User: The target is a Pseudomonas DNA-binding protein: MSKKITYEELMGLIAEAAVNHQQAETQRNSLRRELNALYKTYFTAYGHPYPNEPRKRIDPEDERFSGVLRFTDAAFQRWLAARYLTTSTKRKMRTLIQRLERSL

The starting antibody Fv is: VH: QVQLVQSGAEVKKPGASVKVSCKAFGYTFTDHYIHWVRQAPGQGLEWVGWINPENGNTNYAQKFQGRVTMTRDTSISTAYMELSRLRSDDTAVYYCARRRLNSLYFDIWGQGTMVTVSS VL: DIQMTQSPSSVSASVGDRVTIACRASESIYNDLNWYQQRPGKAPQLLIYAASNLRSGVPSRFSGSGSGTDFTLTINSLQPEDFATYYCQQYFQLPLTFGGGTKLEIK

How does it sit?

Expert: Structures and binding outcomes here are computed predictions, not measurements. Numbering runs sequentially along each chain, and residues not marked heavy or light are the target's.

The heavy chain's CDR3 loop spans the target's Pro60–Glu61 loop and helical residues from Leu69 to Leu80. The light chain's CDR3 rests against Tyr84 and Thr87. This design is the parent sequence until a candidate outranks it.

User: Is heavy asparagine 52 to arginine, with light arginine 55 to tyrosine, favourable? The asparagine has no stable contact; light Arg55 touches Glu61.

Expert: No, strongly unfavourable in prediction. No reliable pose emerges, so contacts cannot explain why.

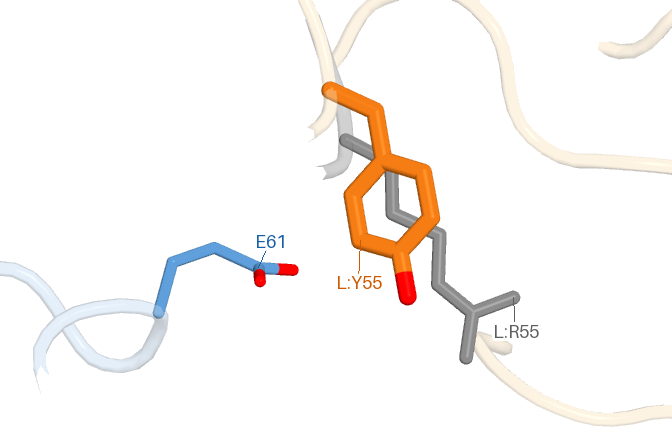
Light arginine 55 to tyrosine near Glu61, with the old side chain gray, the new orange and the target blue. The close-ups each come from a single predicted structure, whose polar contacts are dashed; some don't hold up in repeat predictions, and the text doesn't count them.

User: Should I expect a boost from heavy arginine 99 to threonine, heavy leucine 101 to asparagine and light tyrosine 49 to histidine? They contact Gln77, Asp73, and Asp59 plus Glu61, respectively.

Expert: No, expect a decline. Heavy Asn101 still touches Asp73, but hydrogen bonds to Gln77 and Asp59 disappear, as does heavy Arg100's salt bridge to Glu61, plausibly explaining it.

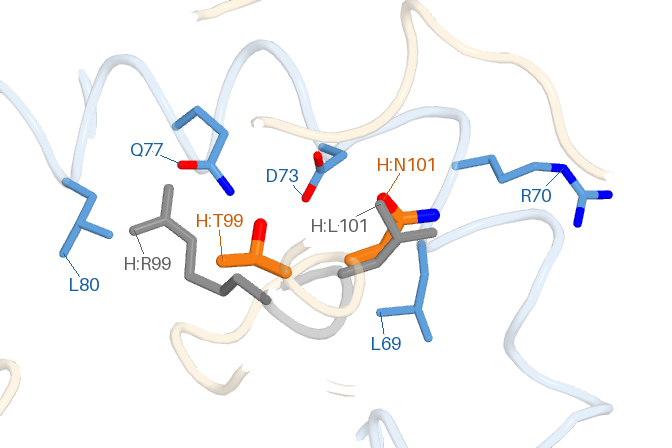
Heavy leucine 101 to asparagine and arginine 99 to threonine near Leu69, Asp73 and Gln77.

User: What's the likely effect of heavy asparagine 102 to histidine, light phenylalanine 92 to isoleucine and light glutamine 93 to leucine? The asparagine hydrogen-bonds Tyr39, Asp73 and Leu69's backbone; both light residues touch Thr87.

Expert: A predicted gain, and all three carry forward. Heavy His102 nestles against Phe76 and hydrogen-bonds Tyr39, Thr72 and Leu69's backbone; its polar ring seems suited to this partly aromatic pocket. Light Ile92 adds a backbone hydrogen bond to Thr87, and light Leu93 also reaches Ser88 and Arg91. No substitution earns sole credit.

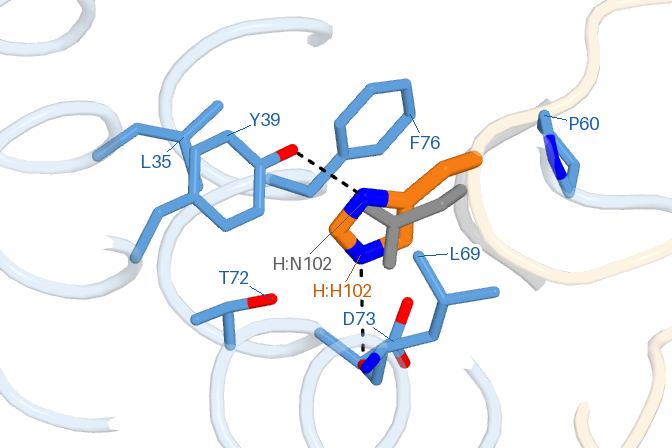
Heavy asparagine 102 to histidine among Tyr39, Leu69, Thr72 and Phe76.

User: Is heavy tyrosine 33 to arginine, with light isoleucine 92 to valine, a gain or a loss? The tyrosine now hydrogen-bonds Asp73 and Gln77; the isoleucine holds Thr87.

Expert: A predicted loss. Light Val92 preserves its contacts, but heavy Arg33 only grazes both partners, suggesting that a flexible charged chain replaces the ring and hydroxyl poorly.

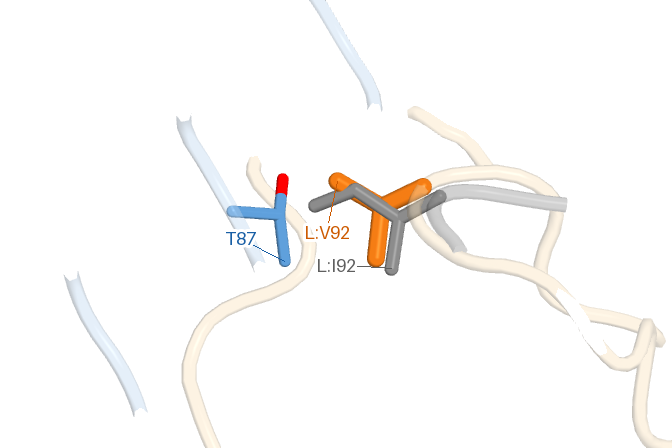
Light isoleucine 92 to valine beside Thr87.

User: How does heavy asparagine 52 to tyrosine, with heavy tyrosine 105 to leucine, rank? The asparagine skims Asp73; heavy Tyr105 leans on and hydrogen-bonds Glu61.

Expert: Far below the parent sequence, as modelled. Heavy Tyr52 gains nothing, and heavy Leu105, lacking a hydroxyl, scarcely reaches Glu61. Hydrogen bonds lost elsewhere, to Asp73 and Lys90, may contribute.

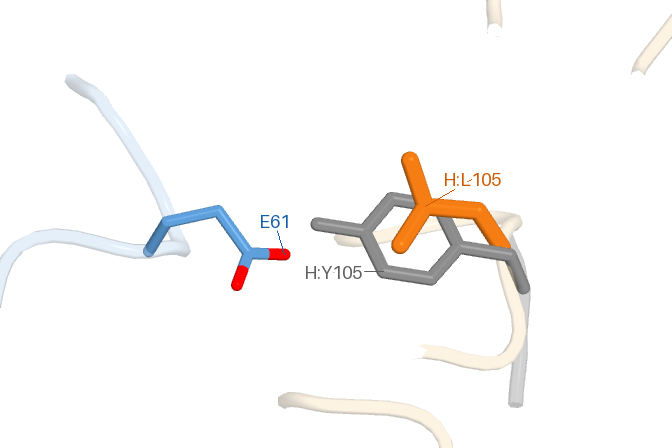
Heavy tyrosine 105 to leucine beside Glu61.

User: Are heavy asparagine 52 to glutamate, light arginine 55 to glutamate and light leucine 93 to aspartate favourable? Currently the first skims Asp73, the second salt-bridges Glu61, and the third touches Thr87, Ser88 and Arg91.

Expert: No, they are predicted to be unfavourable. Light Asp93 pairs with Arg91, but the glutamates sit beside Asp73 and Glu61, where repulsion probably outweighs that bridge.

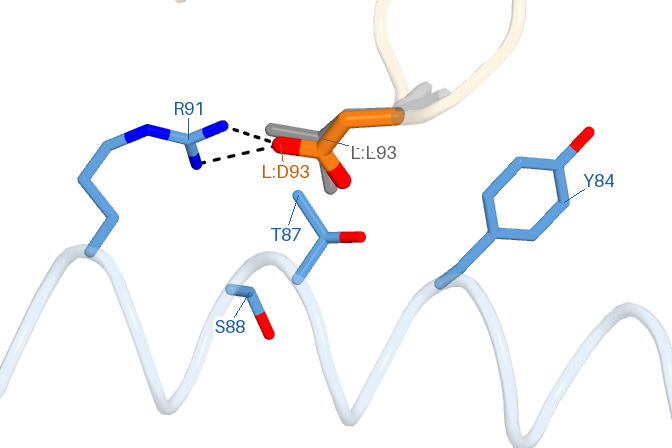
Light leucine 93 to aspartate near Thr87 and Arg91.

User: Should heavy histidine 32 to tyrosine and heavy serine 103 to alanine boost binding? The histidine has no lasting contact; the serine touches Pro60.

Expert: No, expect little change, so the parent sequence stays. Heavy Tyr32 merely brushes Glu63, and heavy Ala103 still meets Pro60, suggesting the serine's hydroxyl is dispensable.

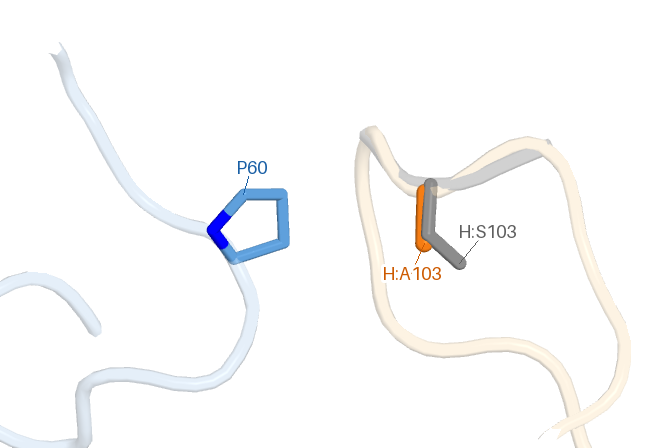
Heavy serine 103 to alanine beside Pro60.

User: What's the likely effect of heavy arginine 99 to serine, light aspartate 32 to glutamine and light arginine 55 to asparagine? The first grazes Gln77; the others salt-bridge Arg83 and Glu61, respectively.

Expert: A large predicted loss. The neutral replacements make little or no contact. Losing both bridges probably matters, and heavy His102 also lets go of Tyr39.

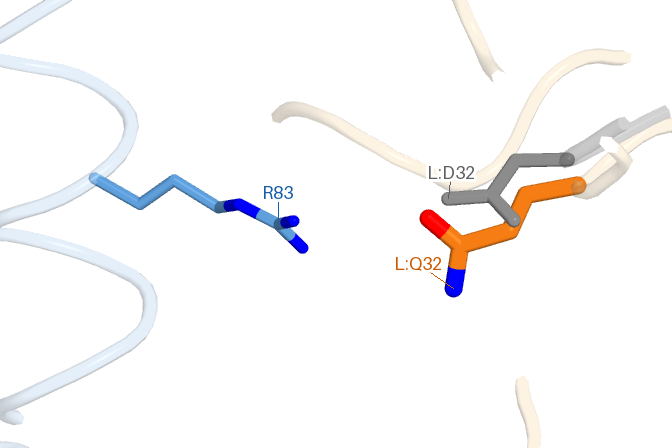
Light aspartate 32 to glutamine near Arg83, with the old binder overlaid on the new pose.

User: Gain or loss for heavy tyrosine 33 to arginine, heavy tyrosine 105 to phenylalanine and heavy aspartate 107 to glycine? The first hydrogen-bonds Asp73 and Gln77, the second Glu61, which the aspartate also neighbours.

Expert: A computed loss. Heavy Arg33 bonds only Gln77, and heavy Phe105 touches Glu61 without bonding. Removing a nearby negative charge apparently cannot compensate.

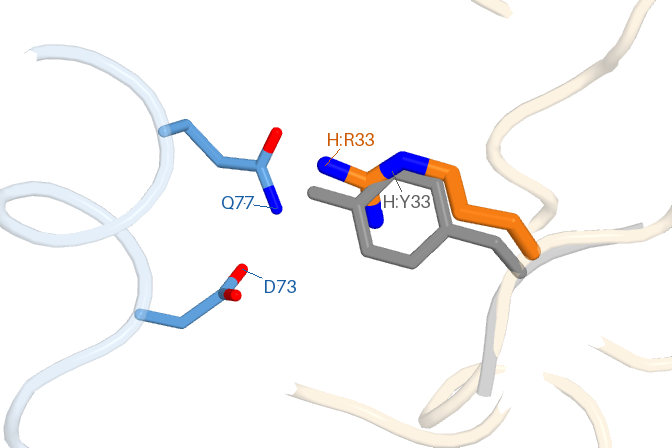
Heavy tyrosine 33 to arginine near Asp73 and Gln77.

User: Where do light tyrosine 30 to aspartate, light isoleucine 92 to phenylalanine and light leucine 93 to phenylalanine rank? The tyrosine hydrogen-bonds Lys90; the others cover Thr87.

Expert: Far below the parent sequence in predicted binding. Light Asp30 loses Lys90, light Phe92 loses the backbone bond to Thr87, and light Phe93 trades Arg91 for Tyr84. The rings may be too bulky against this helix.

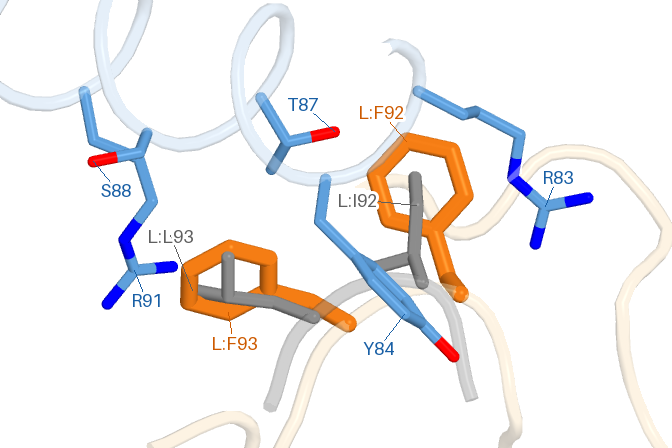
Light leucine 93 and isoleucine 92 to phenylalanine near Tyr84, Thr87 and Ser88.

User: Is heavy leucine 101 to phenylalanine, with light arginine 55 to lysine, favourable? The leucine lies against Leu69, Arg70 and Asp73; the arginine pairs with Glu61.

Expert: No, unfavourable as modelled. Both replacements keep those partners. Heavy Ser103 slips off Pro60, but the contacts offer no clear explanation.

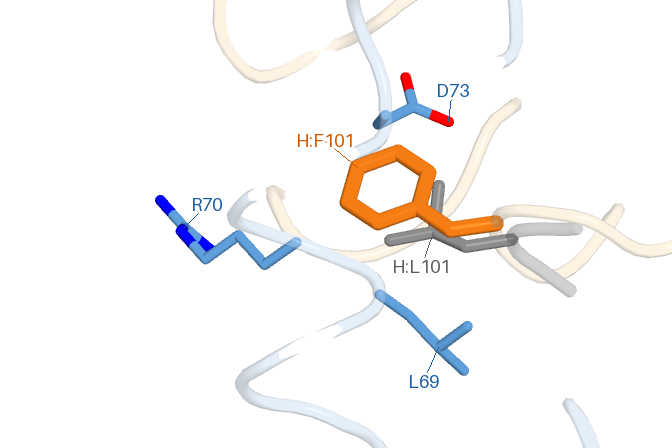
Heavy leucine 101 to phenylalanine near Leu69, Arg70 and Asp73.

User: Should I expect a boost from light glutamate 27 to isoleucine and light arginine 55 to tyrosine? The glutamate salt-bridges Arg91 and touches Arg94; the arginine salt-bridges Glu61.

Expert: Yes, a boost is predicted, and both carry forward. Light Ile27 rests on Arg91, light Tyr55 lies against and hydrogen-bonds Glu61, and heavy Arg100 regains its Glu61 bridge, perhaps a better arrangement around that acid. Light Tyr55 also appears in the first candidate, so context seems to matter.

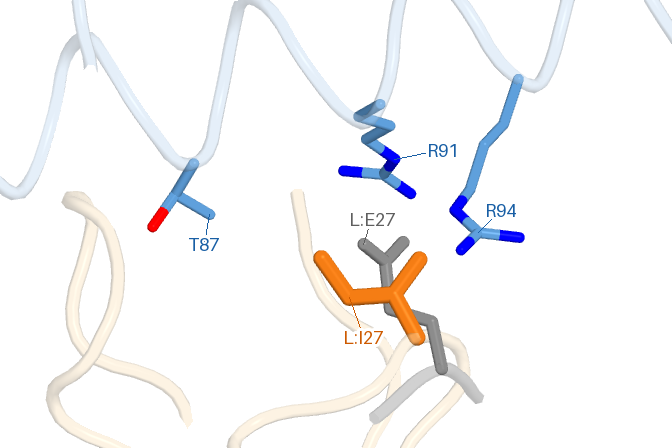
Light glutamate 27 to isoleucine near Arg91 and Arg94.

User: What's the likely effect of heavy arginine 100 to lysine and light leucine 93 to tryptophan? The arginine holds Glu61 and Pro60's backbone; the leucine now touches Tyr84 and Thr87.

Expert: A large predicted loss. Heavy Lys100 keeps the salt bridge but loses Pro60, perhaps because only arginine's forked tip spans both. Light Trp93 covers Thr87, Ser88 and Arg91, possibly crowding light Ile92, which loses Thr87.

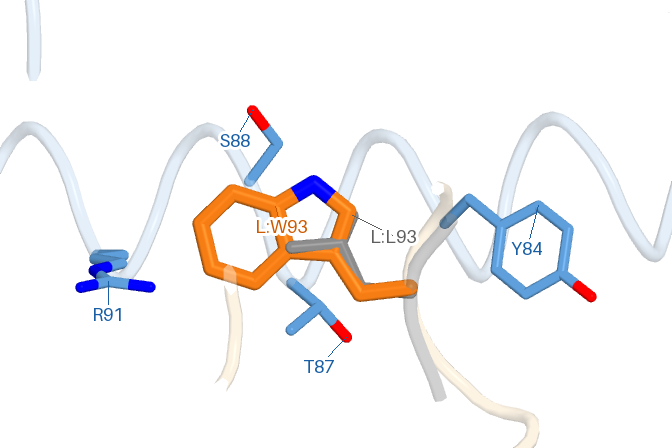
Light leucine 93 to tryptophan near Thr87, Ser88 and Arg91.

User: Is heavy tyrosine 105 to arginine, with light aspartate 32 to lysine, a gain or a loss? They currently engage Glu61 and Arg83, respectively.

Expert: A modelled loss. Heavy Arg105 salt-bridges Glu61, but light Lys32 puts positive charge against Arg83, probably turning attraction into repulsion.

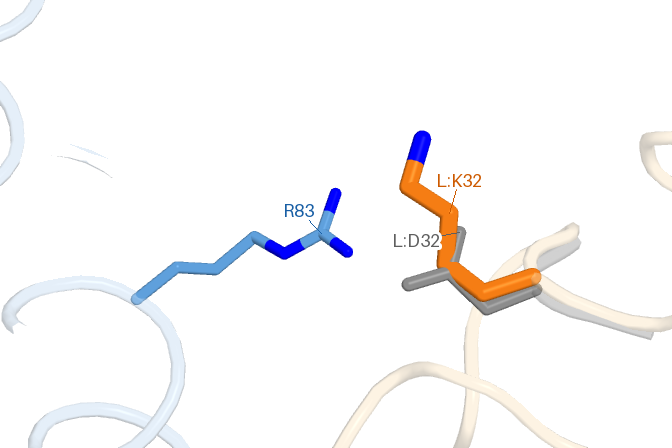
Light aspartate 32 to lysine beside Arg83.

User: How do heavy asparagine 52 to tyrosine, heavy arginine 100 to asparagine and heavy tyrosine 105 to isoleucine rank? The first skims Asp73; the others hold Glu61, the arginine also Pro60.

Expert: Far below the parent sequence, by prediction. Heavy Tyr52 stays peripheral, heavy Asn100 hydrogen-bonds Glu61, and heavy Ile105 merely rests against it. The missing salt bridge, Pro60 bond and hydroxyl are likely costs.

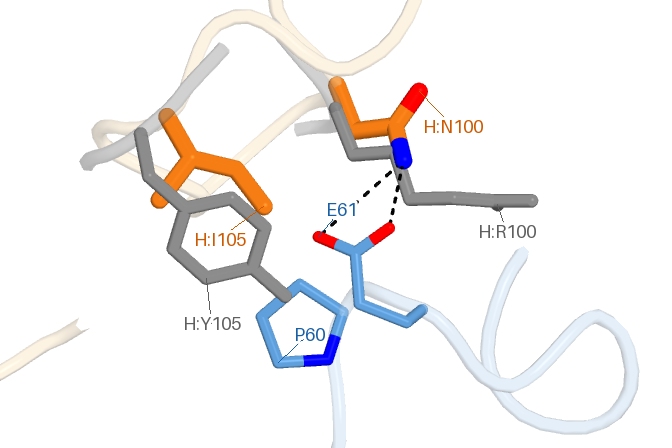
Heavy arginine 100 to asparagine and tyrosine 105 to isoleucine near Pro60 and Glu61.

User: Are heavy tyrosine 33 to phenylalanine, heavy arginine 99 to methionine and light tyrosine 55 to phenylalanine favourable? The first hydrogen-bonds Asp73 and Gln77, the second grazes Gln77, and the third hydrogen-bonds Glu61.

Expert: No, strongly unfavourable in prediction. Removing both hydroxyls could matter, but without a trustworthy pose that remains conjecture.

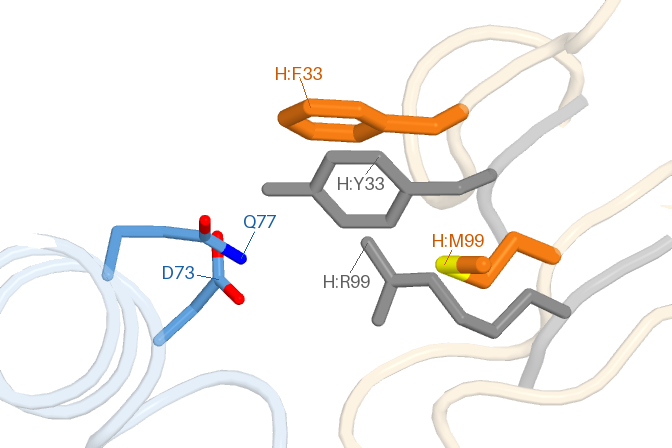
Heavy tyrosine 33 to phenylalanine and arginine 99 to methionine near Asp73 and Gln77.

User: Which design is best overall, and what does this target want?

Expert: The best carries heavy His102 with light Ile27, Tyr55, Ile92 and Leu93: VH: QVQLVQSGAEVKKPGASVKVSCKAFGYTFTDHYIHWVRQAPGQGLEWVGWINPENGNTNYAQKFQGRVTMTRDTSISTAYMELSRLRSDDTAVYYCARRRLHSLYFDIWGQGTMVTVSS VL: DIQMTQSPSSVSASVGDRVTIACRASISIYNDLNWYQQRPGKAPQLLIYAASNLYSGVPSRFSGSGSGTDFTLTINSLQPEDFATYYCQQYILLPLTFGGGTKLEIK

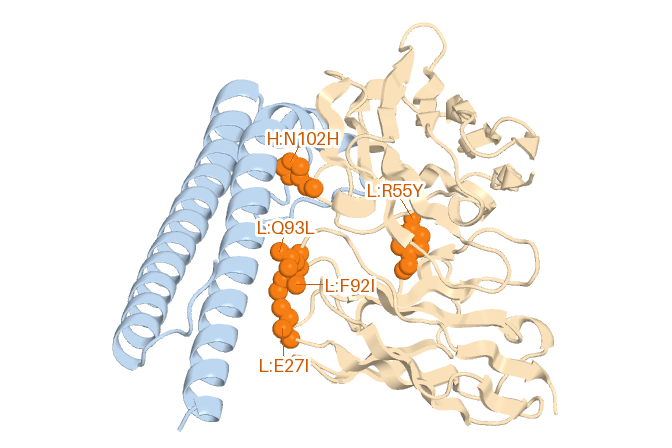
The final complex, with the target pale blue, the binder pale orange and side chains differing from the start as orange spheres.

It is predicted to bind far better than the start, with moderate confidence in the interface. Because substitutions come in groups, individual preferences are inferences.

The predictions favour a polar ring, heavy His102, in the pocket of Tyr39, Leu69, Thr72 and Phe76, and heavy Tyr33 bonding Asp73 and Gln77. Around Glu61 they favour hydrogen-bond donors: heavy Arg100, heavy Tyr105 and light Tyr55. Further along the helical surface they favour acidic light Asp32 facing Arg83, light Tyr30 bonding Lys90, and medium-sized aliphatic side chains at light 27, 92 and 93 against Tyr84, Thr87 and Arg91.

They disfavour adding like charges beside Glu61, Asp73 or Arg83, stripping hydroxyls from those tyrosines, and placing bulky aromatics at light 92 and 93.